# Glutaredoxin and a Nanobody: Reading an Interface Change by Change

Target, glutaredoxin from Actinomycetes: MHEVTVMTREGCHACADAISDVRRICAELGVSWSEQDVDADPELRAEYGDRIPVFLIDGVEHGYWKIEEDRFRRALAR

Starting nanobody (VHH), numbered sequentially along the chain: QVQLQESGGGLVQAGGSLRLSCAASGRTDSIYSLGWFRQAPGKEREFVATIIWRFGITYYTDSVKGRFTISRDNAKNTVYLQMNSLKPDDTAVYYCAAALDRRLPVRELETYNYWGQGTQVTVSS

Predicted complex (target, then binder):
Amino acid sequence: MHEVTVMTREGCHACADAISDVRRICAELGVSWSEQDVDADPELRAEYGDRIPVFLIDGVEHGYWKIEEDRFRRALAR
Amino acid sequence: QVQLQESGGGLVQAGGSLRLSCAASGRTDSIYSLGWFRQAPGKEREFVATIIWRFGITYYTDSVKGRFTISRDNAKNTVYLQMNSLKPDDTAVYYCAAALDRRLPVRELETYNYWGQGTQVTVSS
């Protein structure tokens, strides 16, 4: 079973679209997911803040900006 | 080299709580994630929870979500596992484990390079 983390920031329009995709796909697959505000921690802001939204699967960076649905589903099926 | 020392195990009645600690020493600046696995008698070692050391991001196995909380104290190089609403099925030896490679998935046993000696948790009905 996998777990998805989405690195986001308040007021990020691209994050809203990406979160909508993550929520839908994870619900269909029974996969847990959560949001992480990069501005809550200086280390997160330094690592991810310039390229949000960023998607992690089990702590490993999968991609950023947009969900490519087929690729995302294949990663979660592994 | 990283050394891990668990503590806080013991005997508790079902519904009770325990808090496990894992103190890391040695080259702790190389740790990517620090977490907990457990092994019940006759079963394989299984993932429980981990925390990405630098970022504080946490991951849990489904059976402990809402009951267990992992946290860190960076000043002490220590992670904690607060275990609430304990069940007999939680009985196991709990191992602290450290992973160094951020490119490897944090739920997999093979991701973890360093292990503690384990602490026994026994939950009686």
């Amino acid at each position: 079973m996998h777990e998805v983390t989405v690195m986001t920031r308040e007021g990020c329009h691209a994050c809203a679209d990406a979160i909508s995709d993550v929520r839908r796909i994870c619900a269909e697959l029974g996969v847990s997911w959560s949001e992480q505000d990069v501005d809550a921690d200086p280390e997160l802001r330094a690592e991810y803040g310039d390229r949000i939204p960023v998607f992690l699967i089990d702590g490993v960076e999968h991609g950023y900006w947009k969900i490519e649905e087929d690729r995302f589903r294949r990663a979660l099926a592994r | 080299q990283v050394q891990l020392q668990e503590s806080g195990g013991g005997l508790v009645q079902a519904g009770g709580s325990l808090r496990l600690s894992c103190a890391a020493s040695g080259r702790t600046d190389s740790i990517y994630s620090l977490g907990w696995f457990r092994q019940a008698p006759g079963k394989e070692r299984e993932f429980v929870a981990t925390i990405i050391w630098r970022f504080g991001i946490t991951y849990y196995t489904d059976s402990v979500k809402g009951r267990f909380t992992i946290s860190r104290d960076n000043a002490k190089n220590t992670v904690y596992l607060q275990m609430n609403s304990l069940k007999p099925d939680d009985t196991a030896v709990y191992y602290c484990a450290a992973a160094l490679d951020r490119r490897l998935p944090v739920r997999e046993l093979e991701t973890y390079n360093y292990w503690g000696q384990g602490t026994q948790v026994t939950v009686s009905s």

Every structure and every binding effect described here was computed by a model; none was measured in an experiment.

## CDR2 and CDR3 along the target's strand and loop

Round 1 made one change in the binder's CDR2 loop, Y59N. Predicted binding was much weaker, so the starting design remained the best design so far. Y59 had lain against E3, D58 and G59 of the target, with hydrogen bonds to T5 and to the backbone of G59. The model could not place N59 reliably, so its new contacts cannot be read. A likely reason for the loss is that asparagine is too small, and lacks the aromatic ring, to cover the same surface.

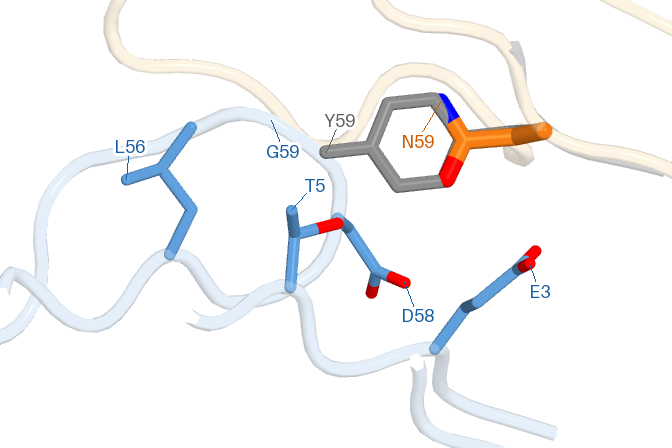
Y59N, with the old side chain in gray, the new one in orange and target residues E3, T5, L56, D58 and G59 in blue. Dashes in these pictures mark polar contacts in a single prediction; the text counts only contacts that most of the models share.

Round 2 turned to CDR3 with P105L. The change was predicted to leave binding about where it was, and it was not carried forward. P105 had rested against V60, a strand residue of the target. L105 kept that contact and also reached D58. Both side chains are nonpolar, which may be why the swap mattered so little.

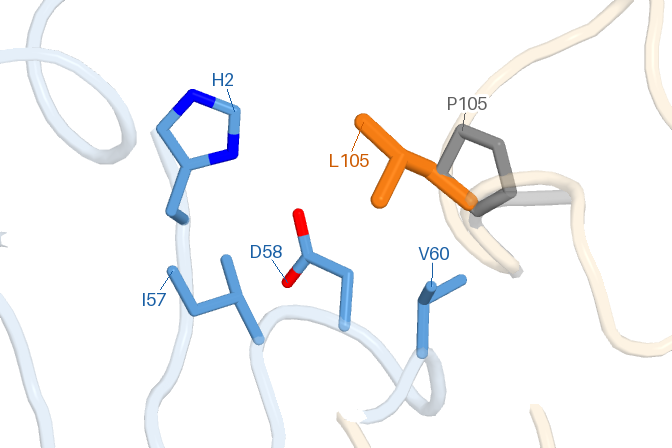
P105L in the binder, shown with target residues H2, I57, D58 and V60.

Round 3 paired T58N in CDR2 with R102M in CDR3. Together they were predicted to destabilize the complex severely, and the starting design stayed in place. T58 had made no steady contact with the target, whereas R102 had formed a salt bridge with E47 on a target helix. Neither new side chain could be positioned with confidence. Methionine carries no charge and cannot replace that salt bridge, which may explain part of the loss, but this round cannot divide the effect between the two changes.

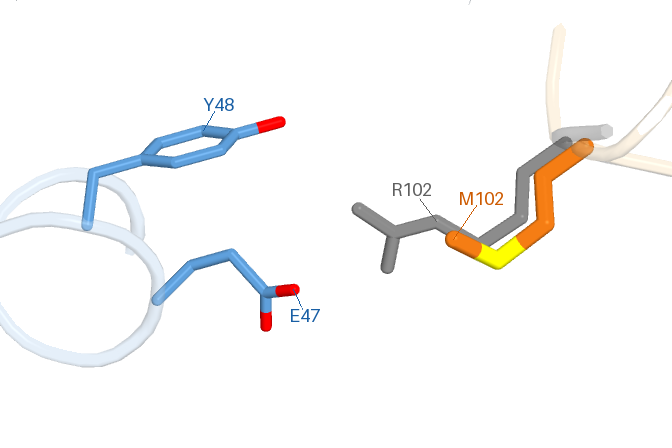
R102M, with the variant laid onto the earlier design's pose, beside target residues E47 and Y48.

## CDR1, CDR2 and the tip of CDR3

Round 4 combined Y32S in CDR1 with F55L in CDR2. Predicted binding fell sharply, and neither change was kept. Y32 had made a hydrogen bond to the backbone of the target's G59, while F55 had sat against E43, L44, E47 and Y48, all on a target helix. The model gave no dependable placement for either replacement. Both changes removed an aromatic ring, but the pair alone does not show which loss mattered.

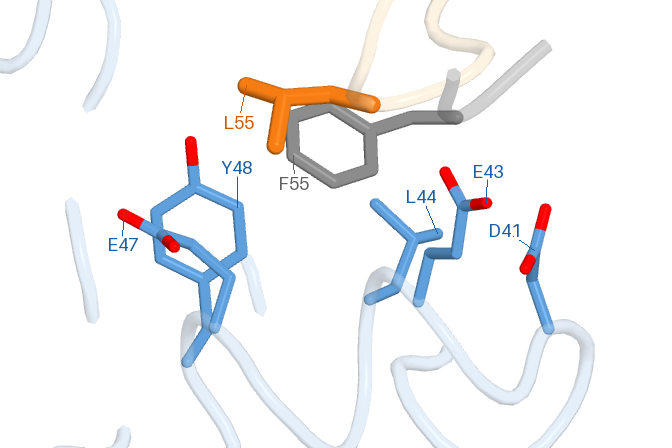
F55L in the binder, shown with target residues D41, E43, L44, E47 and Y48.

Round 5 tried L104K in CDR3. Predicted binding was stronger, and the variant became the best design so far. The contacts say little about why: L104 had only brushed D58 and V60 of the target, and K104 did the same. One plausible inference is that lysine's positive charge is welcome near the negative charge of D58.

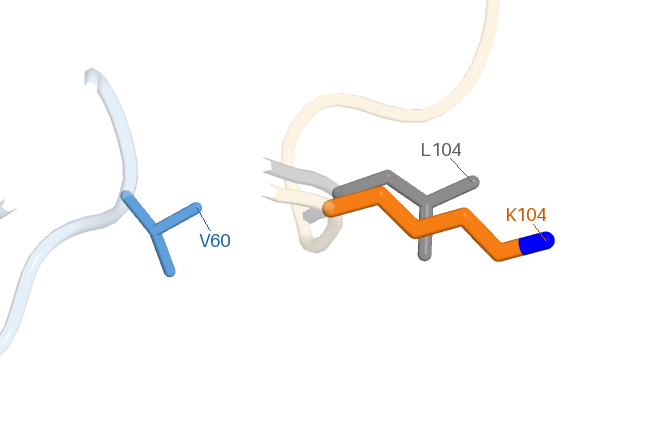
L104K in the binder, shown with target residue V60.

Round 6, starting from the design with K104, returned to CDR1 with Y32N. No real difference in binding was predicted, and Y32 stayed. The tyrosine's hydrogen bond to the backbone of G59 disappeared, and N32 made no lasting contact with the target. That bond therefore seems to have contributed little in this design.

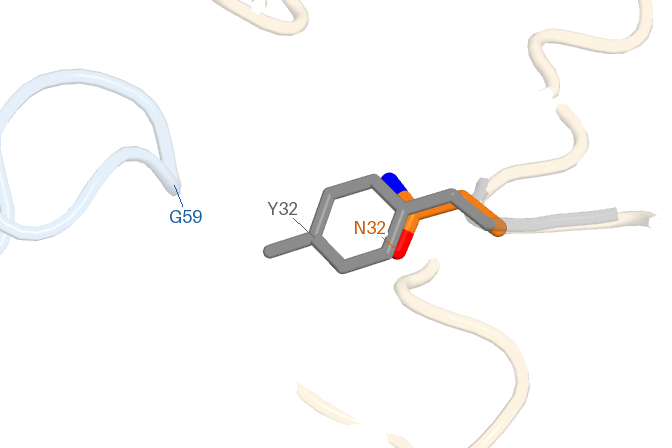
Y32N in the binder, shown with target residue G59.

Round 7 changed a neighboring part of CDR2 with I57F. The complex was predicted to be strongly destabilized, so I57 was retained. The isoleucine had touched T5, M7 and L44 of the target only lightly. F57 had no reliable modelled position. Phenylalanine is larger than isoleucine, and its bulk may be hard to accommodate here.

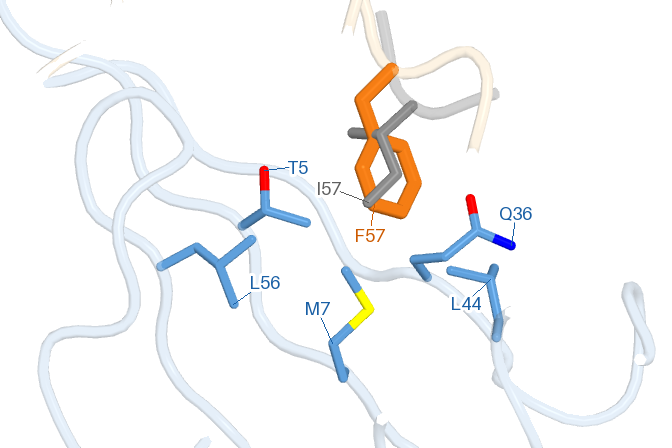
I57F in the binder, shown with target residues T5, M7, Q36, L44 and L56.

Round 8 made F55L on its own. Predicted binding was again far weaker, and F55 remained. This time the new side chain could be placed: L55 still met E43, L44 and Y48 but lost its contact with E47. The single change was thus enough to cause a large predicted loss, perhaps because leucine is smaller and has no aromatic ring.

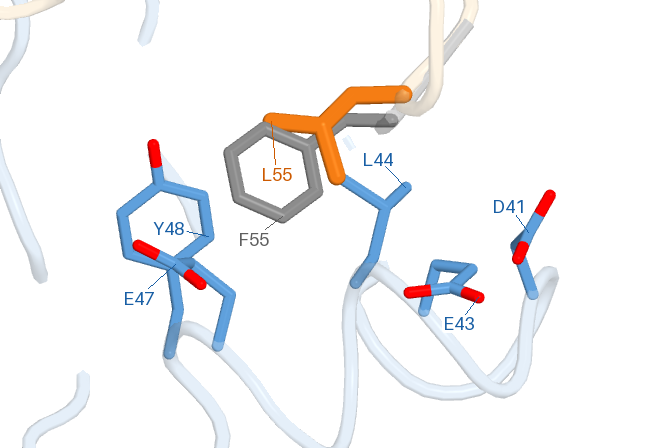
F55L as a single change, shown with target residues D41, E43, L44, E47 and Y48.

## CDR3 at the target's first residues, and the helix beside it

Round 9 changed CDR3 with R107F. It was predicted to stabilize the complex, and F107 joined K104 in the best design so far. R107 had formed salt bridges with E3 and D58 of the target, a hydrogen bond to the backbone of M1, and contacts with M1, H2 and D58. F107 gave up the charged and hydrogen-bonded interactions but lay against M1, H2, E3 and D58. Elsewhere, the binder's Y59 no longer rested on D58, and K65 lost its hydrogen bond to S32. The gain despite those losses suggests that a broad aromatic surface suits this patch.

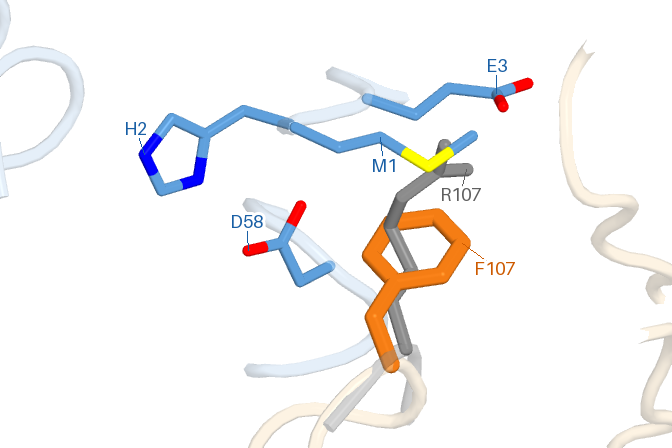
R107F in the binder, shown with target residues M1, H2, E3 and D58.

Round 10 put a charged side chain at a familiar CDR2 position with F55K. Predicted binding was much weaker, and the phenylalanine was kept. F55 had been covering E43, L44, E47 and Y48 on the target helix; K55 could not be placed with confidence. Lysine's positive charge might have been expected to suit the two glutamates, yet it does not appear to make up for the missing aromatic ring.

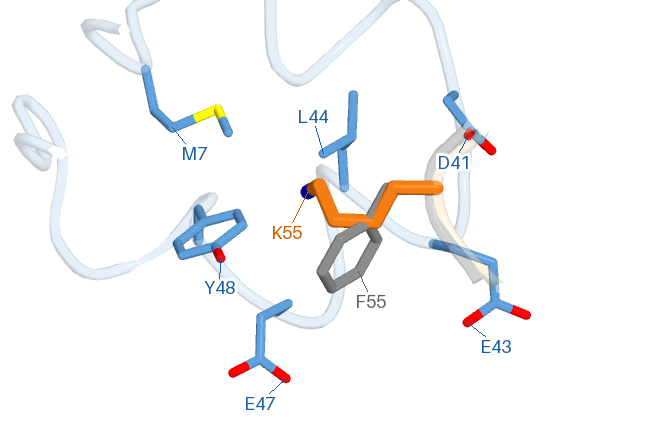
F55K, with the variant laid onto the earlier design's pose, beside target residues M7, D41, E43, L44, E47 and Y48.

Round 11 tested R102I in CDR3. It was predicted to destabilize the complex by a wide margin, leaving R102 in place. In the best design so far, that arginine made a salt bridge with the target's E47 and a hydrogen bond to Y48. The position of I102 was too uncertain to interpret, but isoleucine, being uncharged and nonpolar, can form neither interaction through its side chain.

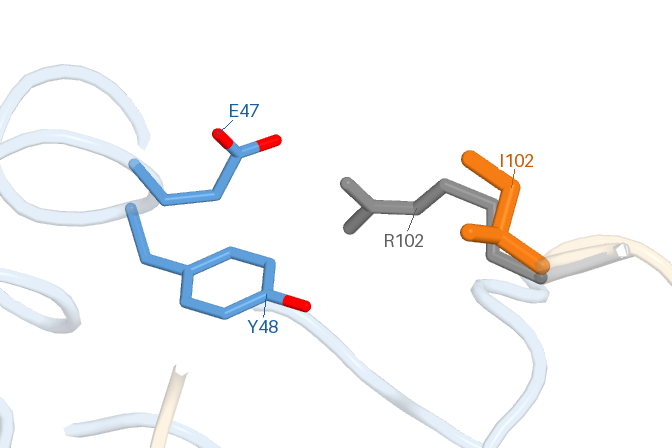
R102I in the binder, shown with target residues E47 and Y48.

Round 12 made two CDR3 changes, K104S and F107L. The pair was predicted to weaken binding greatly, and both were dropped. S104 had the same slight contact with D58 and V60 as K104, but without the positive charge. L107 still met M1, E3 and D58 of the target but no longer reached H2. The binder's V106 also lost its contact with D58, and its D62 came close to the target's E3, placing two negative charges near each other. K65 regained its hydrogen bond to S32. Lost charge and lost aromatic surface could each have contributed, and the round cannot separate them.

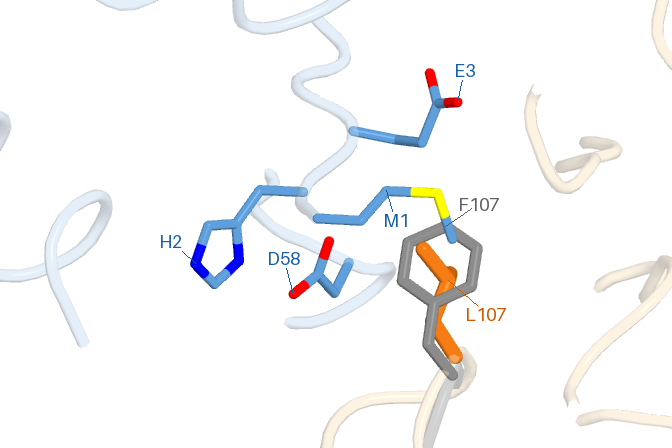
F107L in the binder, shown with target residues M1, H2, E3 and D58.

## CDR2 in its later settings

Round 13 repeated F55L, now in the presence of K104 and F107. The predicted loss was large once more, so F55 stayed. L55 touched the same four target residues as the phenylalanine, and the binder's I57 even gained a contact with M7. The contact list therefore does not explain the result, though the missing aromatic ring remains a reasonable inference.

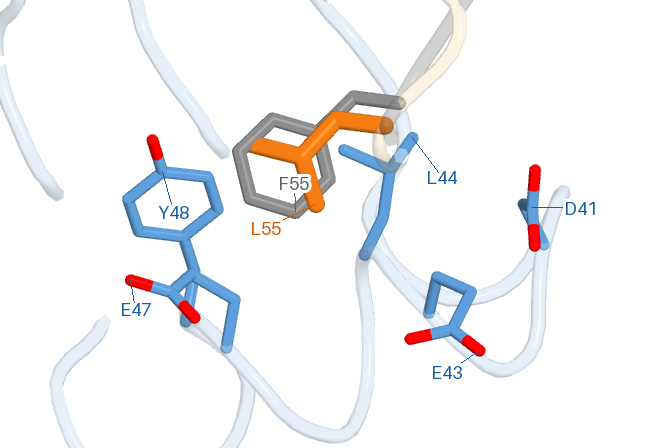
F55L alongside K104 and F107, shown with target residues D41, E43, L44, E47 and Y48.

Round 14 joined Y32N in CDR1 to I57L in CDR2. Predicted binding was stronger, and both changes were carried forward. Y32 had only grazed G59 of the target, and N32 made no steady contact. I57 had rested against L44; L57 kept that contact and added Q36. Y59 lost its hydrogen bond to T5. Leucine's different shape may fit this site well, but I57L was never tried alone, so the credit stays shared.

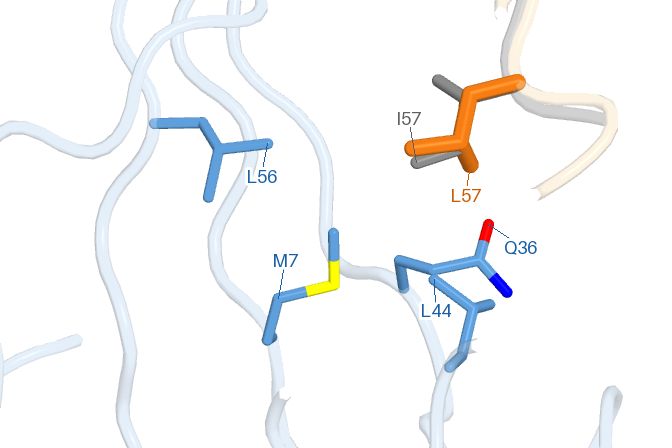
I57L in the binder, shown with target residues M7, Q36, L44 and L56.

Round 15 combined F55L with F107R. Predicted binding dropped heavily, and neither change was adopted. L55 kept contact with E43, L44, E47 and Y48. R107 recovered salt bridges with E3 and D58 and a hydrogen bond to the backbone of M1, but no longer lay against H2 or E3. L57 gained M7, while Y59 regained T5 and D58. More contacts did not mean a better prediction. Both changes removed an aromatic ring, and their shares of the loss cannot be told apart.

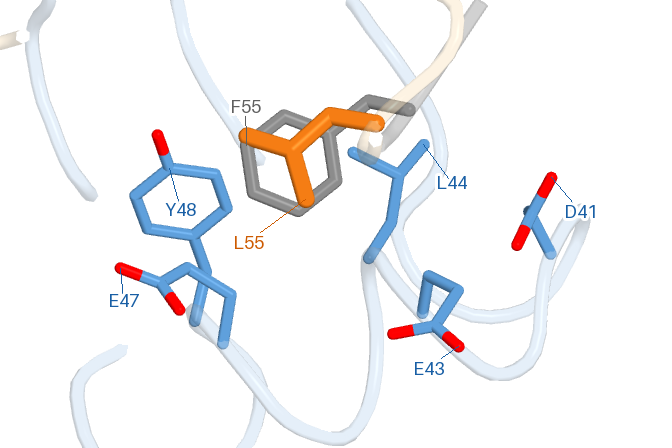
F55L, made together with F107R, shown with target residues D41, E43, L44, E47 and Y48.

Round 16 tried L57F in CDR2. It was predicted to be severely destabilizing, and L57 was kept. F57 held on to Q36 and L44 and added M7, while the binder's D62 gained contact with M1. Against that, R54 no longer rested on E43. The larger ring may fit only by disturbing its surroundings.

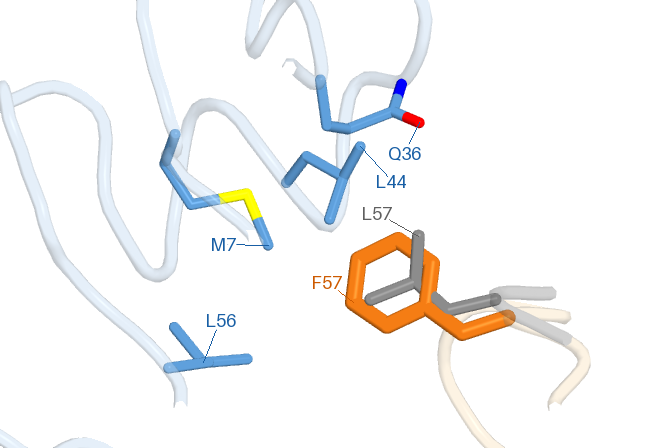
L57F in the binder, shown with target residues M7, Q36, L44 and L56.

## The final design

The best design overall came from round 14. It carries Y32N, I57L, L104K and R107F, and its predicted binding is far stronger than that of the starting nanobody.

Final nanobody: QVQLQESGGGLVQAGGSLRLSCAASGRTDSINSLGWFRQAPGKEREFVATIIWRFGLTYYTDSVKGRFTISRDNAKNTVYLQMNSLKPDDTAVYYCAAALDRRKPVFELETYNYWGQGTQVTVSS

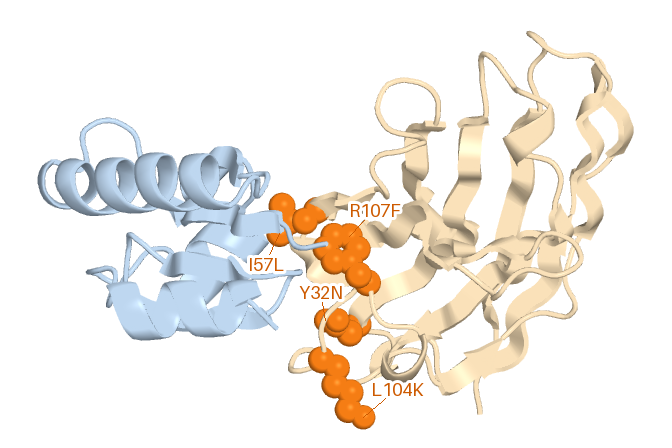
The whole final complex, with the target in pale blue, the binder in pale orange and the side chains that differ from the start as orange spheres.

## What this target wants from a binder

The predictions favor an aromatic side chain at 55, against the target helix formed by E43, L44, E47 and Y48. Leucine and lysine there each came with large predicted losses. Nearby, they favor a positive charge at 102 to pair with E47; isoleucine alone was costly, and methionine was costly alongside another change.

At 57, the predictions favor a medium-sized nonpolar side chain facing L44. Phenylalanine did badly in two settings, while leucine did well together with Y32N. At 59, tyrosine is favored over asparagine, the only alternative tried.

Near M1, H2, E3 and D58, phenylalanine at 107 is favored over arginine. Leucine there fared badly only in company with K104S, so its own effect is unsettled. Lysine is favored over leucine at 104, probably for its charge near D58. Positions 32 and 105 look more tolerant: Y32N and P105L each changed little when made alone.

The broad advice is to keep the aromatic contacts and the arginine facing E47, avoid excess bulk at 57, and not judge a change by its number of contacts alone.